A nanobody against a bacterial SAM-dependent methyltransferase

The surface that this nanobody covers on its target, a bacterial SAM-dependent methyltransferase, consists mostly of loops, with short stretches of strand and helix. It mixes aromatic and aliphatic side chains with polar groups. All structures and binding outcomes described here come from computation rather than measurement.

Target sequence: MERRGHLLIQTLHPHVACGDAPYVDGWREGSWAGFDTAFSDPAPWYFRTLESWVKLLGDSGFRLDALLEPLHPVTGKPASLLLAAQLT

Starting nanobody: QVQLVETGGGLVQAGGSLRLSCAASGNIFVDYSFGWYRQAPGKQRELVAAINPHGSTGYADSVQGRFTISRDNAKNAVYLQMNSLTPEDTAVYFCNAIDGFFYDTLDEEDYWGQGTQVTVSS

In silico complex, binder last:
Amino acid sequence: MERRGHLLIQTLHPHVACGDAPYVDGWREGSWAGFDTAFSDPAPWYFRTLESWVKLLGDSGFRLDALLEPLHPVTGKPASLLLAAQLT
Amino acid sequence: QVQLVETGGGLVQAGGSLRLSCAASGNIFVDYSFGWYRQAPGKQRELVAAINPHGSTGYADSVQGRFTISRDNAKNAVYLQMNSLTPEDTAVYFCNAIDGFFYDTLDEEDYWGQGTQVTVSS
């Protein structure tokens, strides 16, 4: 059996990425807020809830081996999402 | 709480390349945006490249196609690859980080490195 087919995803935790917007999948606008000058708008990005991330892996033929939620060291709240999966 | 240290500056002939690195320490998180600014003597500081937490990048017109910003979250590092350098690129280059958790108060949550000199000779 090939050992290829492992997938590791690291992304912003859906809690952080969602902010105050409704917790539903969908395209979101990017931002350059905080910089001295405005560039053109960044590419839009697609928000997924945690549930949708897990469903996406299953629908794509992966078995989820681990889900980790590393904490923000200052706030103690989830900051990152780690998903480890294997192709079945 | 965040410290940024730039490296990779130096003297290079026109047409050459340099890669700047920005090493971050302290409480750096995946939700930070990073920027590279430059300031030549007697000129205003200008943003030349930026990268957001989702991986989108932006560039000033003067460097578009020649400079590439990238990030490596596992190493807490940000890079600026500078190709096809000209004497007009001579400046002190600064790394800047913006904490997404506190972006409503951005001026007090901005972090800056001390800068690295880039000098391009003809």
């Amino acid at each position: 059996m090939e050992r290829r087919g492992h997938l590791l995803i690291q992304t912003l935790h859906p809690h952080v990425a969602c902010g105050d917007a409704p917790y539903v999948d969908g395209w979101r606008e990017g931002s350059w807020a905080g910089f001295d000058t405005a560039f053109s708008d960044p590419a839009p990005w697609y928000f997924r809830t945690l549930e949708s991330w897990v469903k996406l892996l299953g629908d794509s033929g992966f078995r989820l081996d681990a889900l980790l939620e590393p904490l923000h060291p200052v706030t103690g709240k989830p900051a990152s999402l780690l998903l480890a999966a294997q192709l079945t | 709480q965040v410290q940024l240290v730039e490296t990779g500056g130096g003297l290079v002939q026109a047409g050459g390349s340099l890669r700047l690195s920005c090493a971050a320490s302290g409480n750096i998180f995946v939700d930070y945006s990073f920027g590279w600014y430059r300031q030549a003597p007697g000129k205003q500081r200008e943003l030349v490249a930026a990268i957001n937490p989702h991986g989108s990048t932006g560039y000033a017109d003067s460097v578009q196609g020649r400079f590439t910003i990238s990030r490596d979250n596992a190493k807490n590092a940000v890079y600026l690859q500078m190709n096809s350098l000209t004497p007009e690129d001579t400046a002190v280059y600064f790394c800047n980080a913006i904490d997404g958790f506190f972006y409503d108060t951005l001026d007090e949550e901005d972090y800056w490195g001390q800068g690295t000199q880039v000098t391009v000779s003809s």

Numbering runs sequentially along each chain and follows no antibody scheme. Each trial makes replacements in the parent sequence, the best binder so far, and is judged against it. The starting nanobody cannot be placed reliably on the target.

Trial 1 makes I98L and F101R in CDR3 and is predicted to be neutral. One replacement shifts an aliphatic branch, and the other trades an aromatic ring for a positive charge. Neither design has a dependable pose, and the parent sequence is kept.

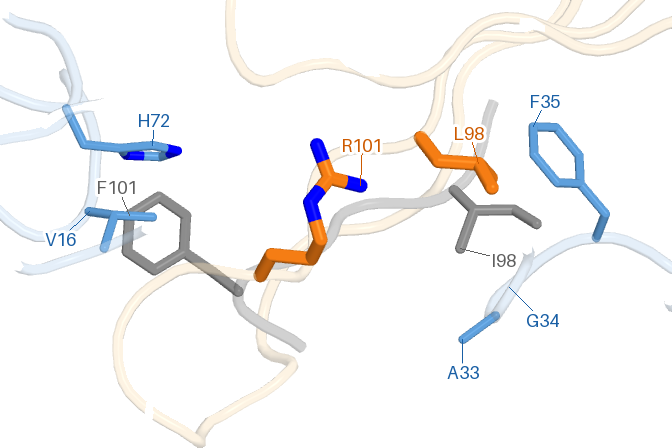
I98L and F101R are shown with old side chains gray, new ones orange, and target V16, G34, F35 and H72 blue. Only one of the repeated predictions is pictured each time, with dashes for its possible hydrogen bonds; the text follows the consensus of the predictions, so the two can differ.

In trial 2, the CDR2 pair A50V and G58V ranks lower. Both put a branched side chain at a small position, which may cause crowding or restrict the backbone, but no reliable contacts are available to confirm this.

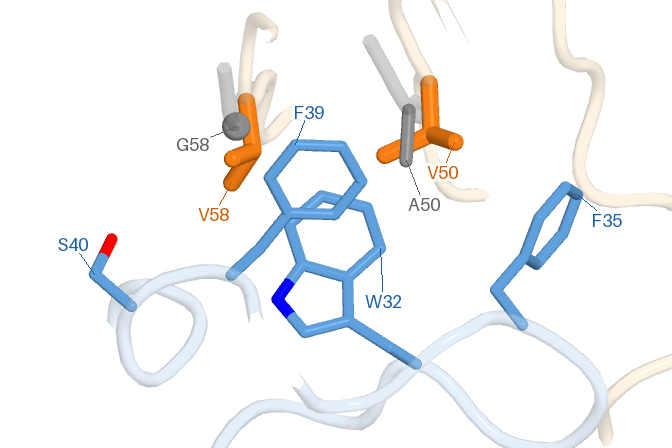
A50V and G58V are shown with target W32, F35 and F39.

Trial 3 combines A50V with H54F, also in CDR2, and is disfavored by the calculation. The added hydrophobic surface leaves the placement uncertain. Suspicion falls on A50V, shared with the previous trial, although it is not tested alone.

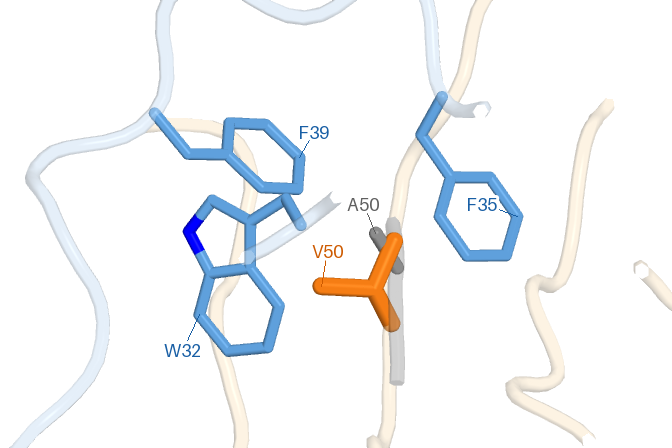
A50V appears beside target W32, F35 and F39.

Trial 4, with S33L in CDR1, S56D in CDR2 and N96Y in CDR3, is predicted to diminish binding. Small polar residues gain bulk or charge in all three loops, and without a settled pose the effects cannot be separated.

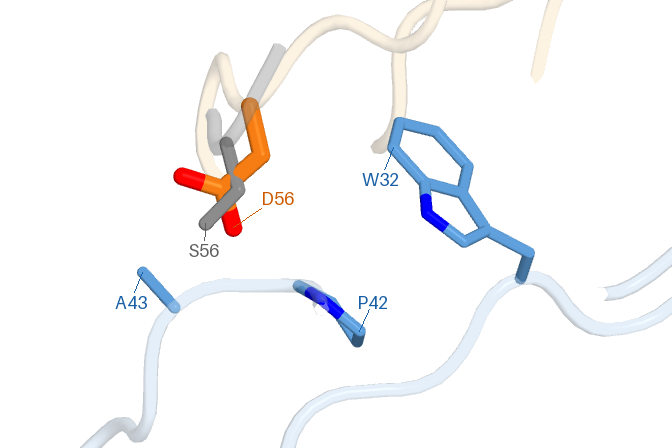
S56D is drawn with target W32, P42 and A43.

With V30L in CDR1 and L106V in CDR3, trial 5 ranks about level with the parent sequence. This variant can be placed, but binder L30 only grazes target Q10, T11, L12 and S80, and binder V106 makes no lasting contact. Neither replacement is retained.

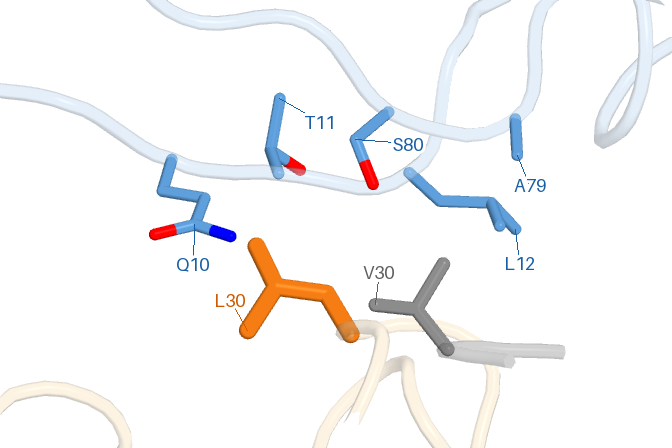
V30L is shown with target Q10, T11, L12 and S80.

Trial 6 introduces F29L, S56M and N96S, one in each CDR, and is predicted to be deleterious. Two side chains shrink while a serine becomes a long, nonpolar methionine. The binding mode remains unresolved, so contacts offer no explanation.

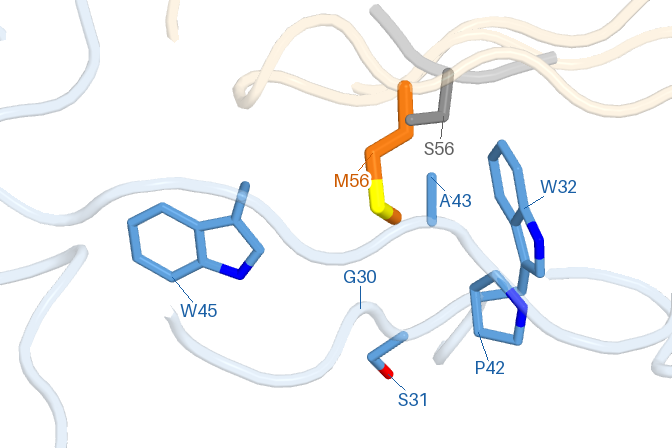
S56M appears with target S31, W32, P42, A43 and W45.

In trial 7, S56I and G58V in CDR2 join F101Y in CDR3, and the design ranks lower. The pose is again uncertain. Branching in CDR2 could be the burden, and the effect of the added tyrosine hydroxyl cannot be read separately.

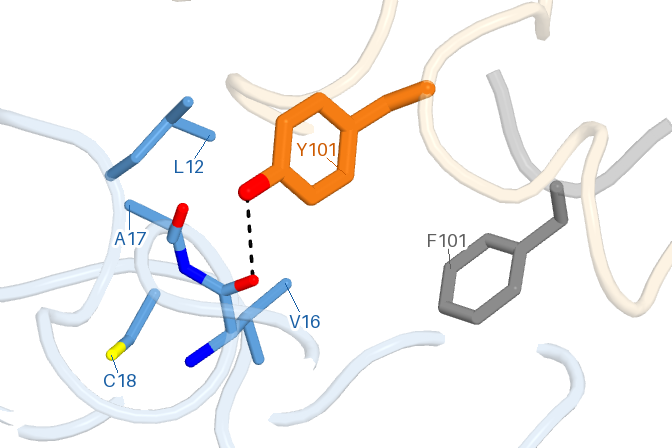
F101Y is shown near target L12, V16 and A17, with the old binder laid onto the new pose.

Trial 8 makes the single CDR1 replacement G35T, which the calculation disfavors. Threonine may need room that glycine does not, though no trustworthy complex shows this. The starting nanobody is still the parent sequence.

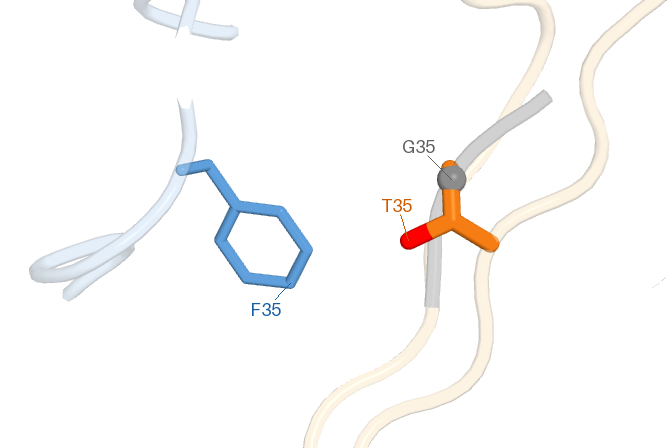
G35T is drawn beside target F35.

Trial 9 pairs I28L in CDR1 with H54F in CDR2, and the modelled interface improves. The nanobody now takes a defined position, with its L28 against target H72 and A79 and its F54 against target L12 and W45. Phenylalanine is less polar than histidine and plausibly suits a patch of leucine and tryptophan. H54F does not suffice alongside A50V, however, so the credit belongs to the pair. Both enter the parent sequence.

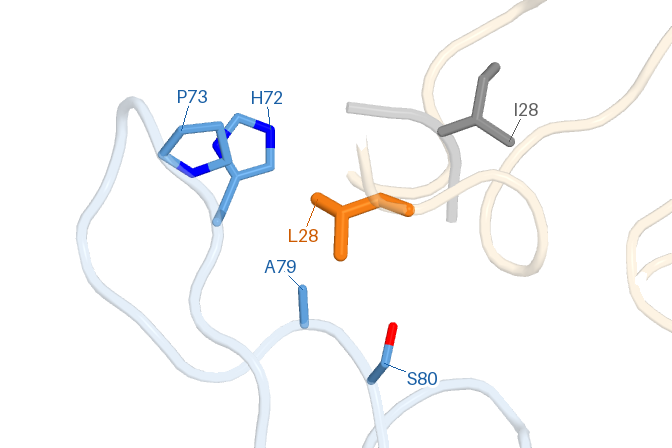
I28L is shown near target H72 and A79, with the old binder laid onto the new pose.

Trial 10 makes F34I, T57M and D99E, one per CDR, and ranks lower. In the parent sequence, F34 and T57 lightly touch target F35 and W32 respectively, while binder D99 hydrogen-bonds to target H72. The variant loses its defined pose. Glutamate keeps the charge but may be too long for that bond, although the other replacements could also contribute.

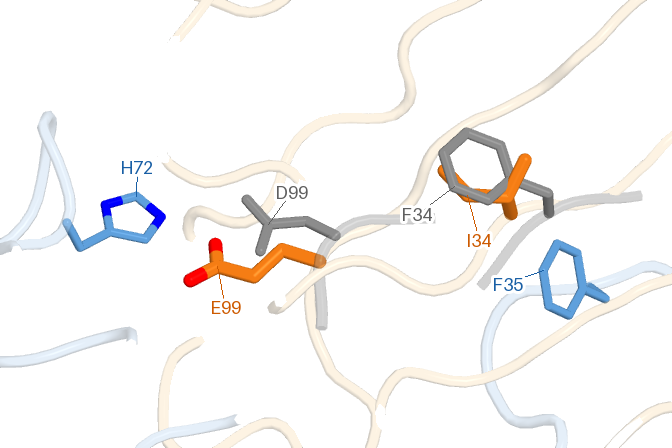
D99E and F34I appear with target H72 and F35.

In trial 11, L28S, S56W and Y103F make the modelled interface deteriorate sharply. Beforehand, binder L28 rests on target H72 and A79, binder S56 lies against target P42, and binder Y103 in CDR3 brushes target A33. Afterwards no reliable placement remains. Losing leucine's packing and forcing tryptophan into a serine's space are both plausible causes.

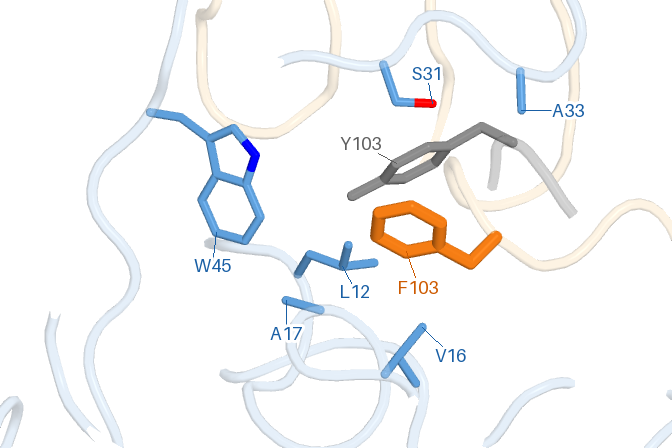
Y103F is drawn with target L12, V16, A17 and A33.

Trial 12, with F101L and Y103K in CDR3, is predicted to be beneficial. Whereas binder F101 only skims target V16, L101 settles against target L12 and W45, and binder D31 gains contact with target S80. Binder K103 gives up the tyrosine's marginal contact with target A33 and finds no steady partner. Fuller coverage of the hydrophobic patch may explain the gain, and both replacements are carried forward.

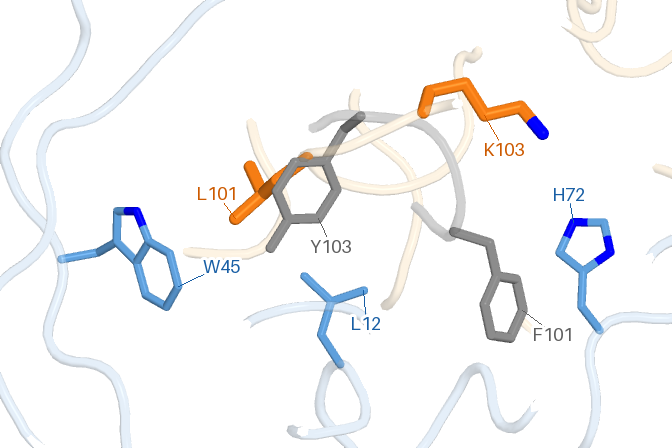
F101L and Y103K are shown with target L12, W45 and H72, the old binder laid onto the new pose.

Trial 13 changes adjacent CDR1 residues, F34V and G35W, and is strongly disfavored. Both original residues lie at the edge of target F35, and the variant cannot be placed with confidence. As with G35T, the result suggests little room at binder position 35, though removing the neighboring ring may matter too.

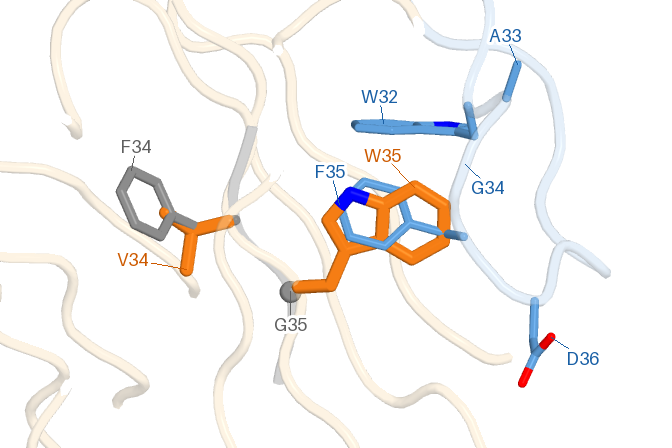
G35W and F34V are shown near target W32, F35 and D36, with the variant laid onto the earlier pose.

Trial 14, comprising L28K, P53I and G58M, ranks far lower. In the parent sequence, L28 meets target A79, while in CDR2 P53 meets target L12 and G58 just reaches target W32 and F39. That arrangement is no longer reliably predicted. A charge at a nonpolar contact, or bulk in place of glycine, could be responsible.

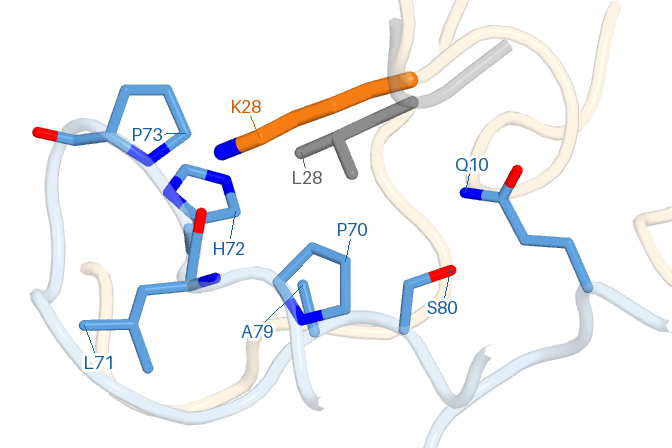
L28K is shown near target H72, P73 and A79, with the variant laid onto the earlier pose.

In trial 15, P53V and Y59G in CDR2, with L101Y in CDR3, are predicted to boost binding. Binder residue 101 leaves target L12 and W45 to lie against target V16, H72, T75 and A79, hydrogen-bonding to T75. Tyrosine offers both a ring and a polar group, which may suit this mixed site, although it does not rescue trial 7. Binder V53 touches target L12 more lightly than proline does, and position 59 stays marginal to target F39.

Elsewhere, binder V30 and F102 gain packing with target T11 and H72 respectively, binder R45 forms a salt bridge with target D36, and binder D31 loses its packing with target S80. No single replacement can be credited, and all three join the parent sequence.

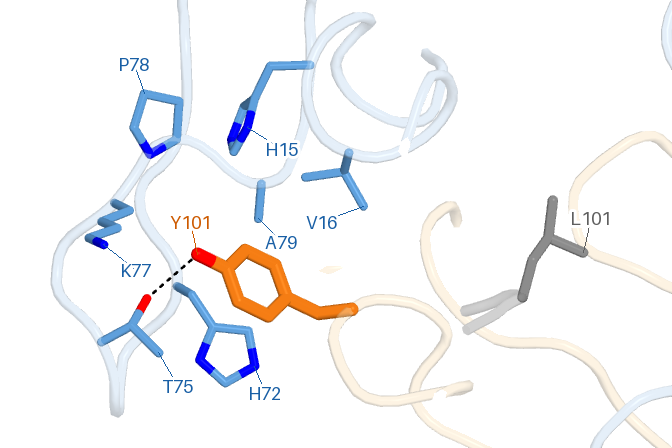
L101Y is shown with target V16, H72, T75 and A79, the old binder laid onto the new pose.

Trial 16 makes V30Y and I98W, and predicted binding diminishes greatly. Binder V30 fits against target Q10 and T11, and binder I98 against target G34 and F35. With large aromatics in their place the pose becomes uncertain, suggesting that at least one site is overfilled.

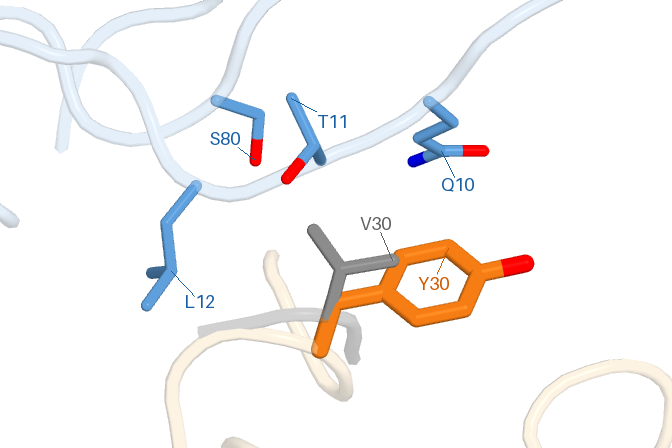
V30Y appears with target Q10, T11, L12 and S80.

Trial 17 tests I51M alone in CDR2, and the calculation favors it. Isoleucine grazes target W32, and methionine only adds a faint contact with target F35, so local contacts explain little. Farther away, binder Q1 and V53 gain packing with target V74 and L12 respectively, and binder D31 hydrogen-bonds to the backbone of target L12, while binder V30 leaves target T11. The flexible, unbranched side chain may let the loops settle differently. The replacement is kept.

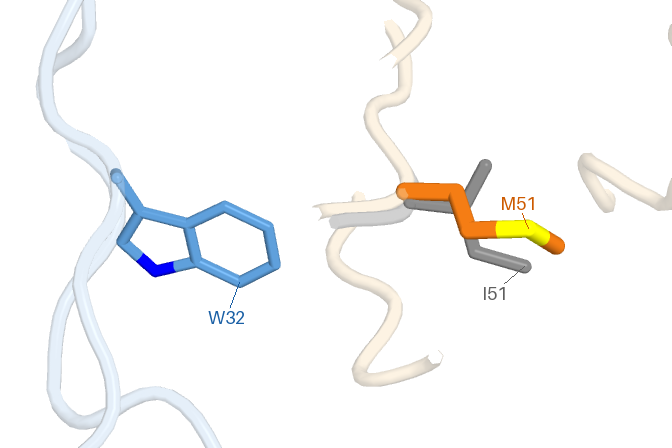
I51M is drawn beside target W32.

With D31L, F54R and F102H in trial 18, the modelled interface deteriorates markedly. Binder L31 contacts target L12 and A79 but cannot make the aspartate's hydrogen bonds to target S80 and the L12 backbone. Binder R54 stays on target L12 and W45, bringing charge to a hydrophobic patch, and loses target A17. Binder H102 fails to hold the phenylalanine's contacts with target H72 and T75. Nearby, binder Y101 loses its bond to target T75 and its packing with target A79, and binder K103 no longer rests on target A17. Any of the replacements could contribute, and none is kept.

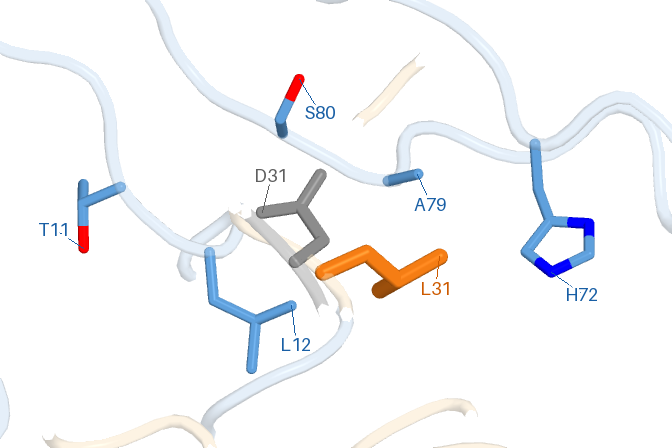
D31L is shown with target T11, L12, A79 and S80.

The best design is that of trial 17, which ranks far higher than the start and has a confidently predicted interface. It carries I28L, I51M, P53V, H54F, Y59G, F101Y and Y103K.

Final nanobody: QVQLVETGGGLVQAGGSLRLSCAASGNLFVDYSFGWYRQAPGKQRELVAAMNVFGSTGGADSVQGRFTISRDNAKNAVYLQMNSLTPEDTAVYFCNAIDGYFKDTLDEEDYWGQGTQVTVSS

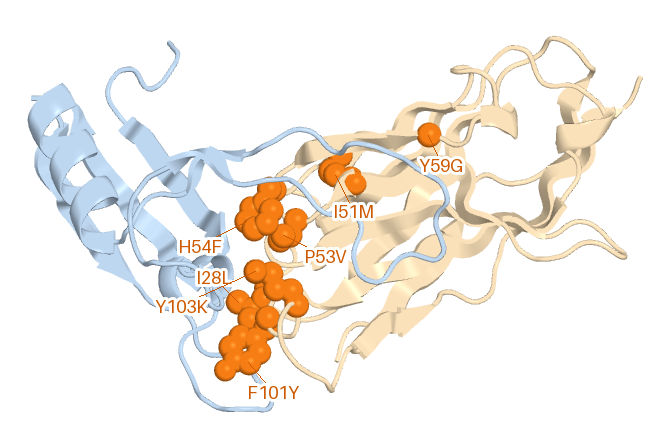
The whole complex shows the target in pale blue and the binder in pale orange, with side chains that differ from the start as orange spheres.

The predictions favor a binder that covers three neighboring regions. Around target L12, A17 and W45, they favor nonpolar side chains at binder positions 53 and 54, bordered by hydrogen bonds from binder D31 to target S80 and the L12 backbone, and from binder K103 to the target A17 backbone. On the target loop from H72 to A79, they favor a binder with leucine at 28, aspartate at 99, tyrosine at 101 and phenylalanine at 102. Along target W32 to F39, the binder's small or aliphatic S33, L47, A50 and I98 gather around target F35, while binder Y37, N52 and S56 bond to the target backbone in and beside that stretch.

The calculations argue against enlarging binder G35 and, less certainly because the replacements come in groups, A50, S56 and G58. With the same caution, they disfavor large aromatics at 30 and 98, polar or charged residues at 28 and 54, and loss of the aspartates at 31 and 99.